Nanobody replacements against an archaeal very short patch repair endonuclease

The starting design is a 113-residue nanobody that sits with its three binding loops across a strand and neighbouring helices of its target, an archaeal very short patch repair endonuclease. All structures and binding effects here are computed predictions, not laboratory measurements.

Target: MVSRSPPASSPAVRKVMQGNKSKDTTPELHLRYALREAGFPGYRLHWRISDEEGRYVCRPDISYPGRKLAIFVHGCFWHRCQKCNLPMPKTNQEYWKDKFTRNQIRDSRKRSEIERLGWKVLVIWECELKNLQMDELVRSIPT

Starting design: EVQLVESGGGVVQPGGSLRLSCVASRITFYLGGMAWYRQTPGNQRDWLATISIFGRANYADSVKGRFTVSRDNAKNTVYLQMNSLRPEDTALYYCRDDAYGYWGQGTLVTVSS

Predicted structure:
Amino acid sequence: MVSRSPPASSPAVRKVMQGNKSKDTTPELHLRYALREAGFPGYRLHWRISDEEGRYVCRPDISYPGRKLAIFVHGCFWHRCQKCNLPMPKTNQEYWKDKFTRNQIRDSRKRSEIERLGWKVLVIWECELKNLQMDELVRSIPT
Amino acid sequence: EVQLVESGGGVVQPGGSLRLSCVASRITFYLGGMAWYRQTPGNQRDWLATISIFGRANYADSVKGRFTVSRDNAKNTVYLQMNSLRPEDTALYYCRDDAYGYWGQGTLVTVSS
Repeated sequence: MVSRSPPASSPAVRKVMQGNKSKDTTPELHLRYALREAGFPGYRLHWRISDEEGRYVCRPDISYPGRKLAIFVHGCFWHRCQKCNLPMPKTNQEYWKDKFTRNQIRDSRKRSEIERLGWKVLVIWECELKNLQMDELVRSIPT
Repeated sequence: EVQLVESGGGVVQPGGSLRLSCVASRITFYLGGMAWYRQTPGNQRDWLATISIFGRANYADSVKGRFTVSRDNAKNTVYLQMNSLRPEDTALYYCRDDAYGYWGQGTLVTVSS
């Protein structure tokens, strides 16, 4: 029995684990568990994608750099999931409308850039993760 | 930038069938939720169906049992099979990228005797 998931025994390892706290929501944790159970354990968390000149492009929520697969988990409120249709905040509606629009533009730019670099993009809504079936996940991962 | 292209519209008699396609182009590969809408002149776009990346479909009550959405992820294509068409199904039909909000330009379906 060998574990390469060491306790946070060094500052660098601790920082990586702590840096993932804001992205380690329950839906993302469920997805990571499902990916390992489905036979795809080699993912990277927030791995840096750079362009041909080494400039920062983005850090997907989950990635498989060797196969150039980027996975984004979209929060239903923040990314405006139609299925959940969560209410807009009642106050400062113009501010929130602009904020959501800017998020969509930024997300679209990131997607286009990494696709230009040969990455495949998979987008999963957090509400879809509650009852995720393993065979559904396996079929969704590009080969 | 992503481009969604609908096709398969046309003129059909009441009770007939049509199959619409929506191809996501100008990208190498994308998996995400997709939706179908329709619009009549002077009205807002009406949601008809959504299909998740996992193939889970949801339908508006007005089309349940008559319309079926499906997808071929290898081809970045979503389909809308429309059966038992009625004159009130006459509309411009759009697909929409559920993750980023892109719209296609639409394909016209006319149901008339």

Numbering is sequential along each chain, with no antibody scheme applied. In the binder's CDR1, Leu31 forms backbone hydrogen bonds with the target strand at Val121 and Val123. In CDR2, Phe54 lies on a patch around target Ile124, Leu132 and Leu137, while Arg56 forms a salt bridge with target Glu136. Tyr100 of CDR3 rests against the target helix carrying Asp107, Ser108 and Arg111. Each mutant is made from, and compared with, the incumbent, meaning the best design so far.

L31V+G101I is predicted to bind more tightly than the start. The binder's shorter Val31 keeps the backbone bond to target Val123 but gives up Val121 and Pro142. Ile101, replacing a glycine with no steady contact, packs against target Gln104 and Ile105, and its backbone bonds to Ser108. The added helix contact may outweigh the losses, though neither replacement is tested alone. This mutant becomes the incumbent.

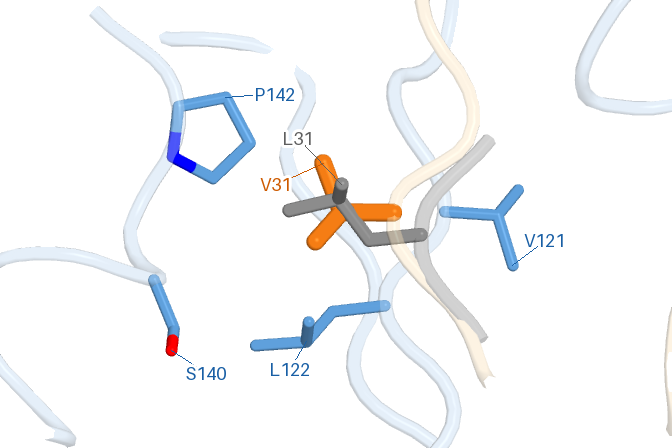
L31V near target Val121, Leu122 and Pro142, with the old side chain gray, the new one orange and target residues blue. The close-ups each come from a single predicted structure, whose polar contacts are dashed; the text follows the consensus of the predictions, so the two can differ.

G32N+I101P is expected to be a far stronger binder. Where binder Gly32 only grazes target Val123, Asn32 hydrogen-bonds to the backbone of Val121 and Val123 and packs against Leu122 and Val123. An amide can both donate and accept hydrogen bonds, which plausibly suits an exposed strand edge. Binder Pro101 touches only target Ser108, while Phe29 and the Tyr30 backbone make new contacts with target Arg111. Both replacements carry forward.

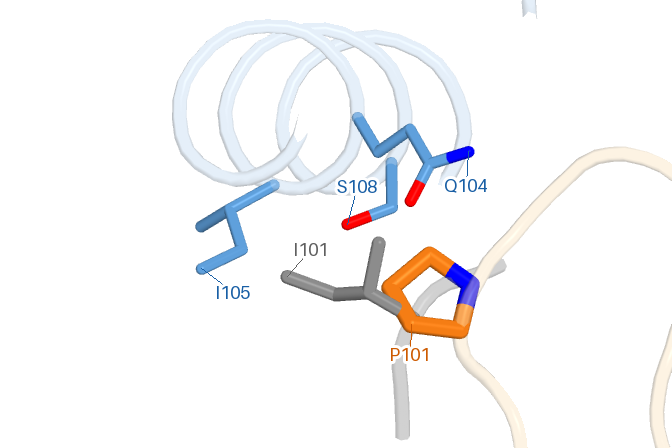
I101P beside target Gln104, Ile105 and Ser108.

Y30D+Y100W is predicted to weaken binding greatly. Binder Tyr30 lies against target Leu122 and Pro142 and hydrogen-bonds with Arg111 and Ser140, whereas Asp30 holds no steady contact. Binder Trp100 stays on the helix but loses target His74 and Val123. A short, charged side chain probably suits the nonpolar patch poorly, and the larger indole may add to the cost.

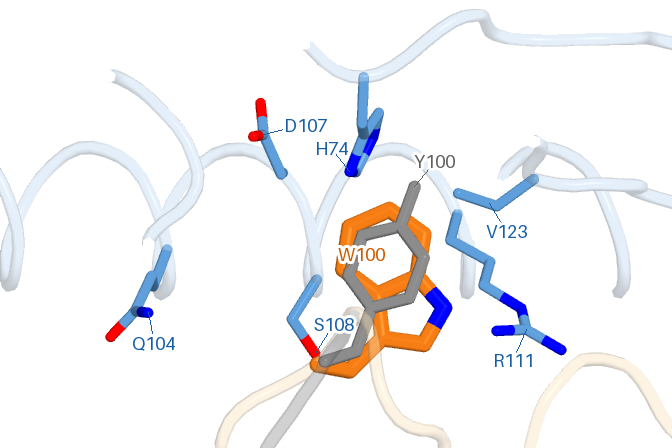
Y100W among target His74, Asp107, Ser108, Arg111 and Val123.

With T28E+F29Y, the nanobody is predicted to bind more tightly. Its Thr28 merely brushes target Lys120, but Glu28 packs against target Glu115, and Tyr29 keeps an aromatic ring on target Arg111. Contact between glutamates is no obvious advantage, so the benefit may be indirect: target Lys120 now bonds to the backbone of binder Ile27 and touches binder Tyr30. This mutant is the new incumbent.

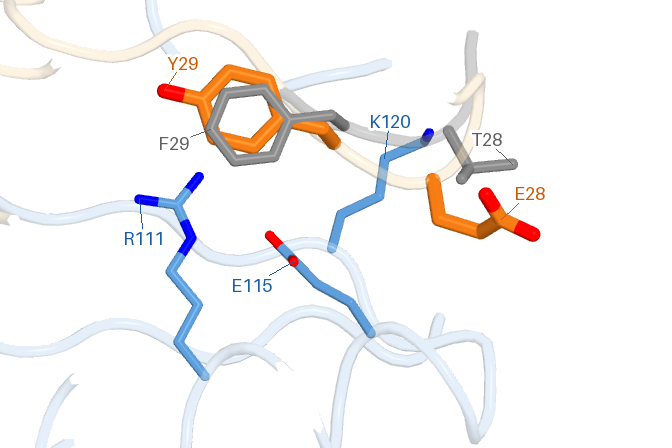
T28E+F29Y with target Arg111, Glu115 and Lys120.

Y29L+Y100V is expected to reduce affinity sharply. Binder Leu29 loses the tyrosine's contact with target Arg111, and Val100 stays on the helix without reaching target Val123. The backbone bonds from binder Ile27 and Tyr30 also go, although some contacts appear elsewhere. These aliphatic side chains seem to lack the reach and flat face of the rings they replace.

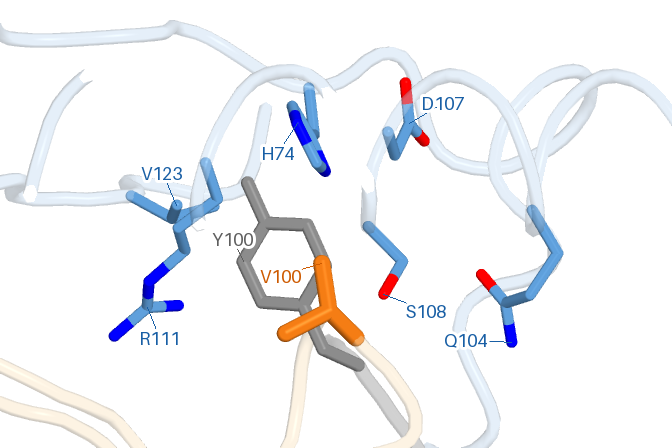
Y100V beside target Asp107, Ser108, Arg111 and Val123.

E28Y+Y100F is predicted to leave binding about the same. Binder Tyr28 still touches target Glu115 and adds Gly118, though the backbone bond from binder Ile27 is lost. Phe100 meets the same target residues as Tyr100, suggesting that the ring matters more than its hydroxyl. The incumbent stays.

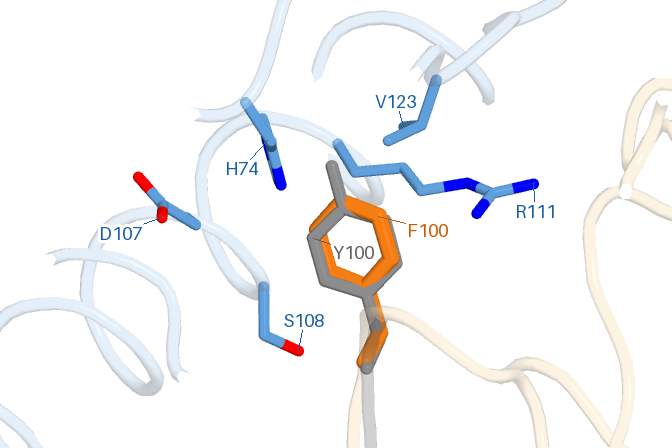
Y100F among target His74, Asp107, Ser108, Arg111 and Val123.

F54Y+R56Y is expected to be a much weaker binder. The nanobody adopts a different pose, with Tyr54 on target Met88, Lys97 and Phe100, and Tyr56 on target Thr101. It thereby leaves the patch around target Ile124 and loses the arginine's salt bridge to Glu136 and bonds to the backbone of Glu128, Lys130 and Asn131. The lost charge, an added hydroxyl on a largely nonpolar patch, or both could be responsible.

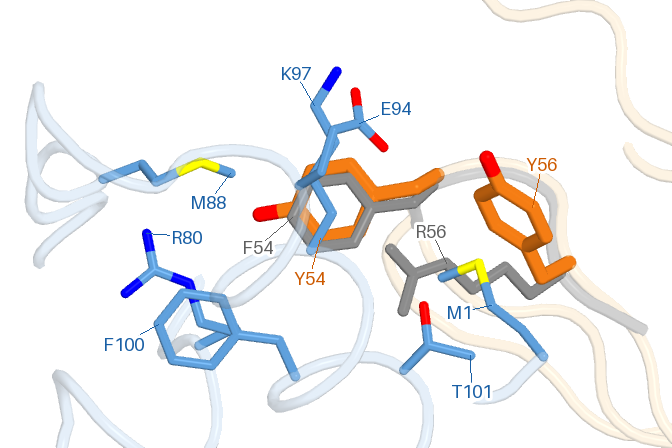
F54Y+R56Y near target Met88, Lys97, Phe100 and Thr101, with the old binder laid onto the new pose.

For Y30Q+P101T, predicted binding is essentially unchanged. Binder Gln30 retains only target Pro142 from the tyrosine's contacts. Thr101, replacing a proline that has no steady contact in the incumbent, hydrogen-bonds to target Ser108 and packs against Arg111, and binder Glu28 and Tyr29 gain hydrogen bonds too. Gains and losses may cancel, and neither replacement is kept.

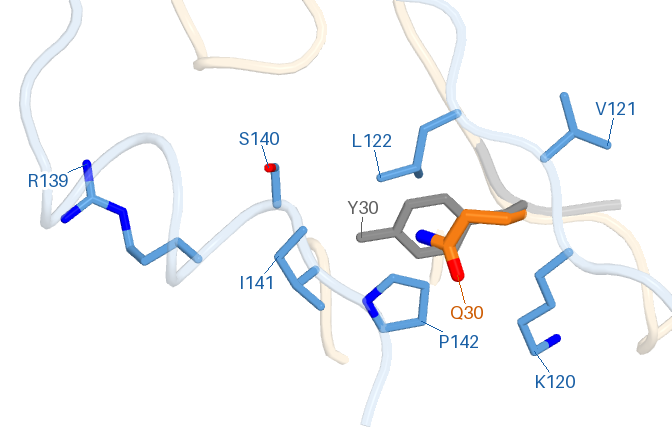
Y30Q near target Lys120, Leu122, Ser140 and Pro142.

E28Y+N32D is predicted to impair binding severely. The mutant cannot be placed reliably on the target, so its contacts are unknown. Because E28Y is tolerated alongside Y100F, suspicion falls on binder Asp32. Aspartate has asparagine's shape but lacks its donor group, and would face the strand's backbone carbonyls with a negative charge.

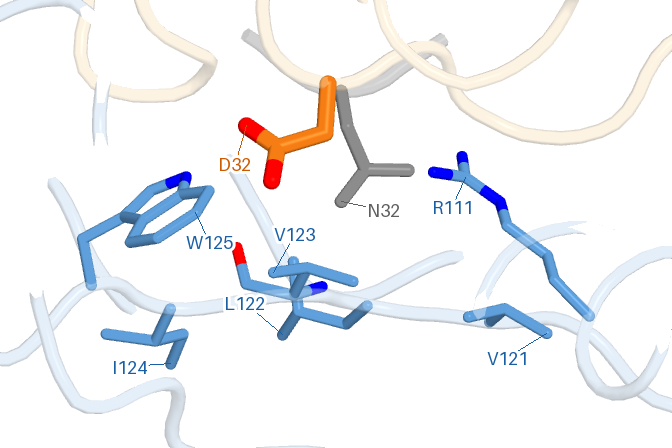
N32D with target Arg111 and the strand from Val121 to Trp125.

F54I+A99H is expected to bind about as tightly as the incumbent. Binder Ile54 keeps target Glu128, Leu132 and Glu136 but loses Ile124, Leu137 and Ser140. Binder His99 retains the alanine's contact with target Trp125, adds Val123 and hydrogen-bonds to His74. Fuller contact from CDR3 may compensate for thinner packing from CDR2. The incumbent is retained.

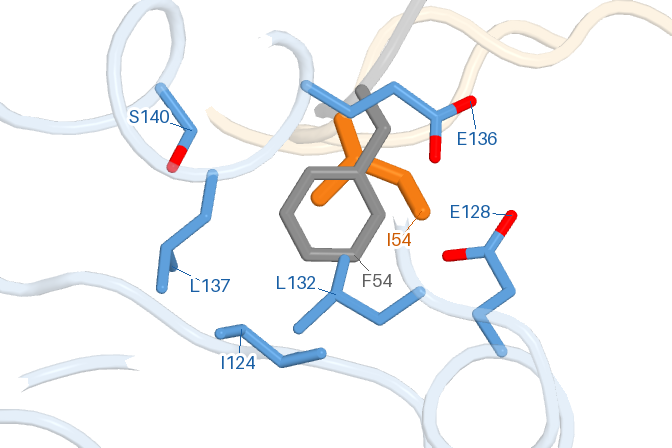
F54I among target Ile124, Glu128, Leu132, Glu136, Leu137 and Ser140.

Y29M+Y102L is predicted to bind more weakly. Binder Met29 touches target Glu115 instead of Arg111. Leu102 cannot reproduce the tyrosine's hydrogen bonds to target Ser112 and the Ser108 backbone, and only skims Arg111. Either the missing ring at position 29 or the missing polar tip at 102 could explain the decline.

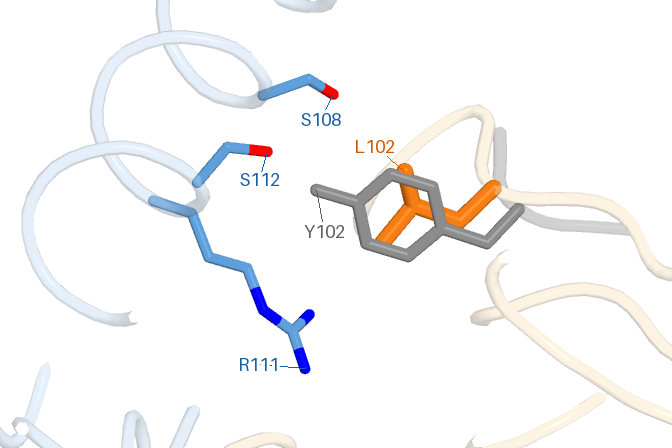
Y102L beside target Ser108, Arg111 and Ser112.

S52T+I53R is expected to reduce affinity greatly. The local contacts do not explain this, since binder Thr52 still touches target Glu128 and Arg53 still touches target Leu122 and Ser140. Further away, binder Ile27, Tyr29 and Tyr30 lose contacts with target Lys120 and Arg111, so the bulkier pair may disturb how CDR1 sits.

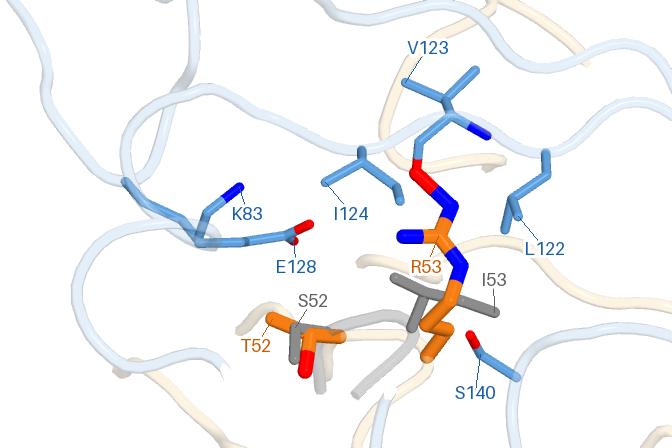
S52T+I53R near target Lys83, Leu122, Glu128 and Ser140.

E28Q+N32V is predicted to weaken binding. Binder Gln28 loses target Glu115, and Val32 gives up the asparagine's strand contacts for a glancing touch on target Arg111. Neighbouring CDR1 contacts also lapse. Valine's side chain cannot form hydrogen bonds, which fits the idea that position 32 benefits from a donor.

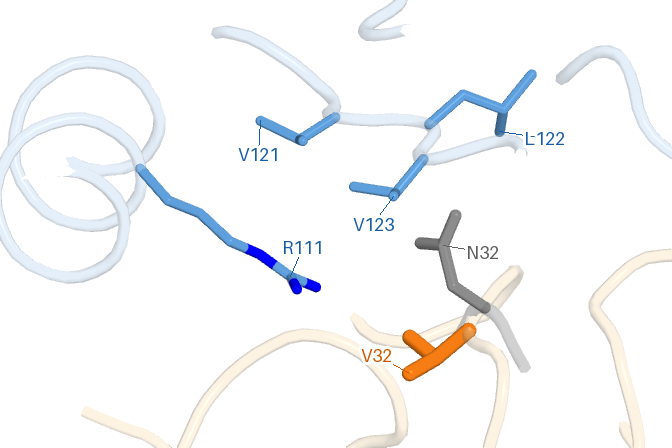
N32V beside target Arg111, Val121, Leu122 and Val123.

I53D+R56E is expected to be a far weaker binder. No trustworthy pose emerges, so any explanation rests on the incumbent. There, binder Asp53 would put a charge against target Leu122, and Glu56 would turn the salt bridge with target Glu136 into a likely repulsion.

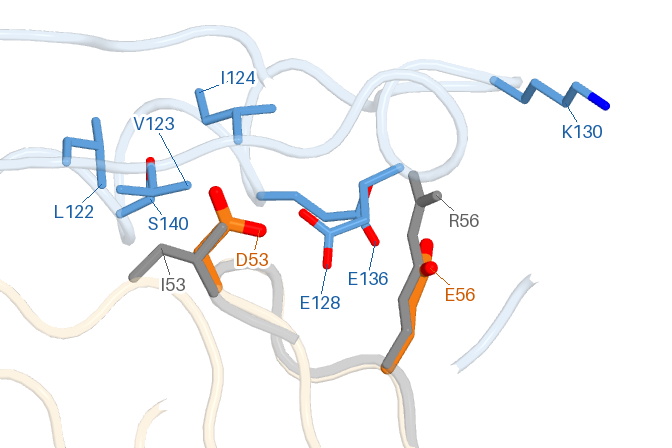
I53D+R56E laid onto the earlier design's pose, near target Leu122, Glu128, Glu136 and Ser140.

N32Q+A99P is predicted to bind much more weakly. Binder Gln32 keeps the hydrogen bonds to target Val121 and Val123 but loses Leu122, while Pro99 keeps target Trp125 and adds Gln104. These small shifts hardly account for the drop. Binder Ile27 and Tyr30 also release target Lys120, and binder Asn73 loses its bond to target Arg139, so the longer amide or the rigid proline may displace the surrounding loops.

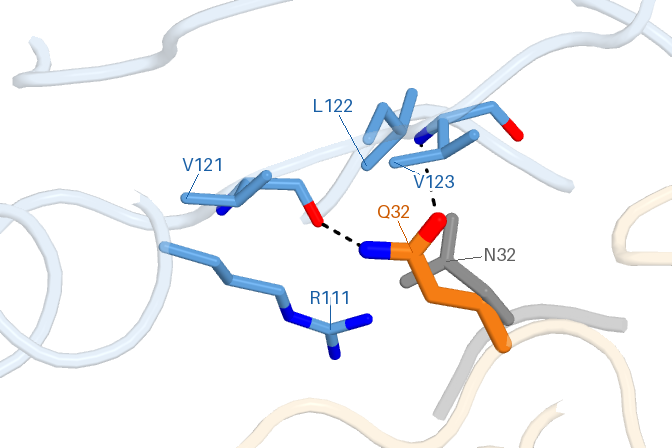
N32Q beside target Arg111, Val121, Leu122 and Val123.

The best design overall carries T28E+F29Y+L31V+G32N+G101P and is predicted to bind far more tightly than the start, with a confidently modelled interface.

Final design: EVQLVESGGGVVQPGGSLRLSCVASRIEYYVNGMAWYRQTPGNQRDWLATISIFGRANYADSVKGRFTVSRDNAKNTVYLQMNSLRPEDTALYYCRDDAYPYWGQGTLVTVSS

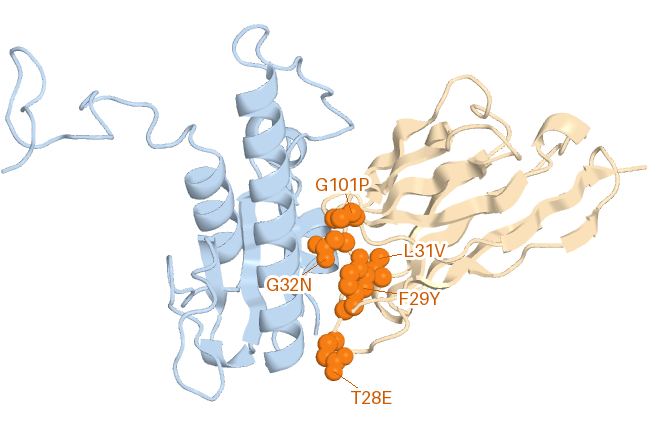
The final complex, with the target pale blue, the binder pale orange and side chains that differ from the start as orange spheres.

The predictions favor a binder that engages the target strand at Val121 and Val123 together with the surfaces on either side. At binder position 32 they favor asparagine, a short amide that bonds to the strand backbone; mutants carrying aspartate, valine or glutamine there all fare worse, each alongside another replacement. Against the target's Arg111 helix they favor aromatic rings at binder positions 29 and 100, with tyrosine or phenylalanine at the latter, and a hydrogen-bonding tyrosine at 102. In CDR2 they favor hydrophobic side chains at 53 and 54, and arginine at 56 facing target Glu136. Binder positions 28 and 101 appear more permissive, and lost packing at 30 or 54 seems tolerable when contacts are gained elsewhere. The replacements to avoid, judging from these paired changes, are acids at binder positions 30, 32 and 56, either charge at 53, tyrosines together at 54 and 56, proline at 99, and tryptophan or valine at 100.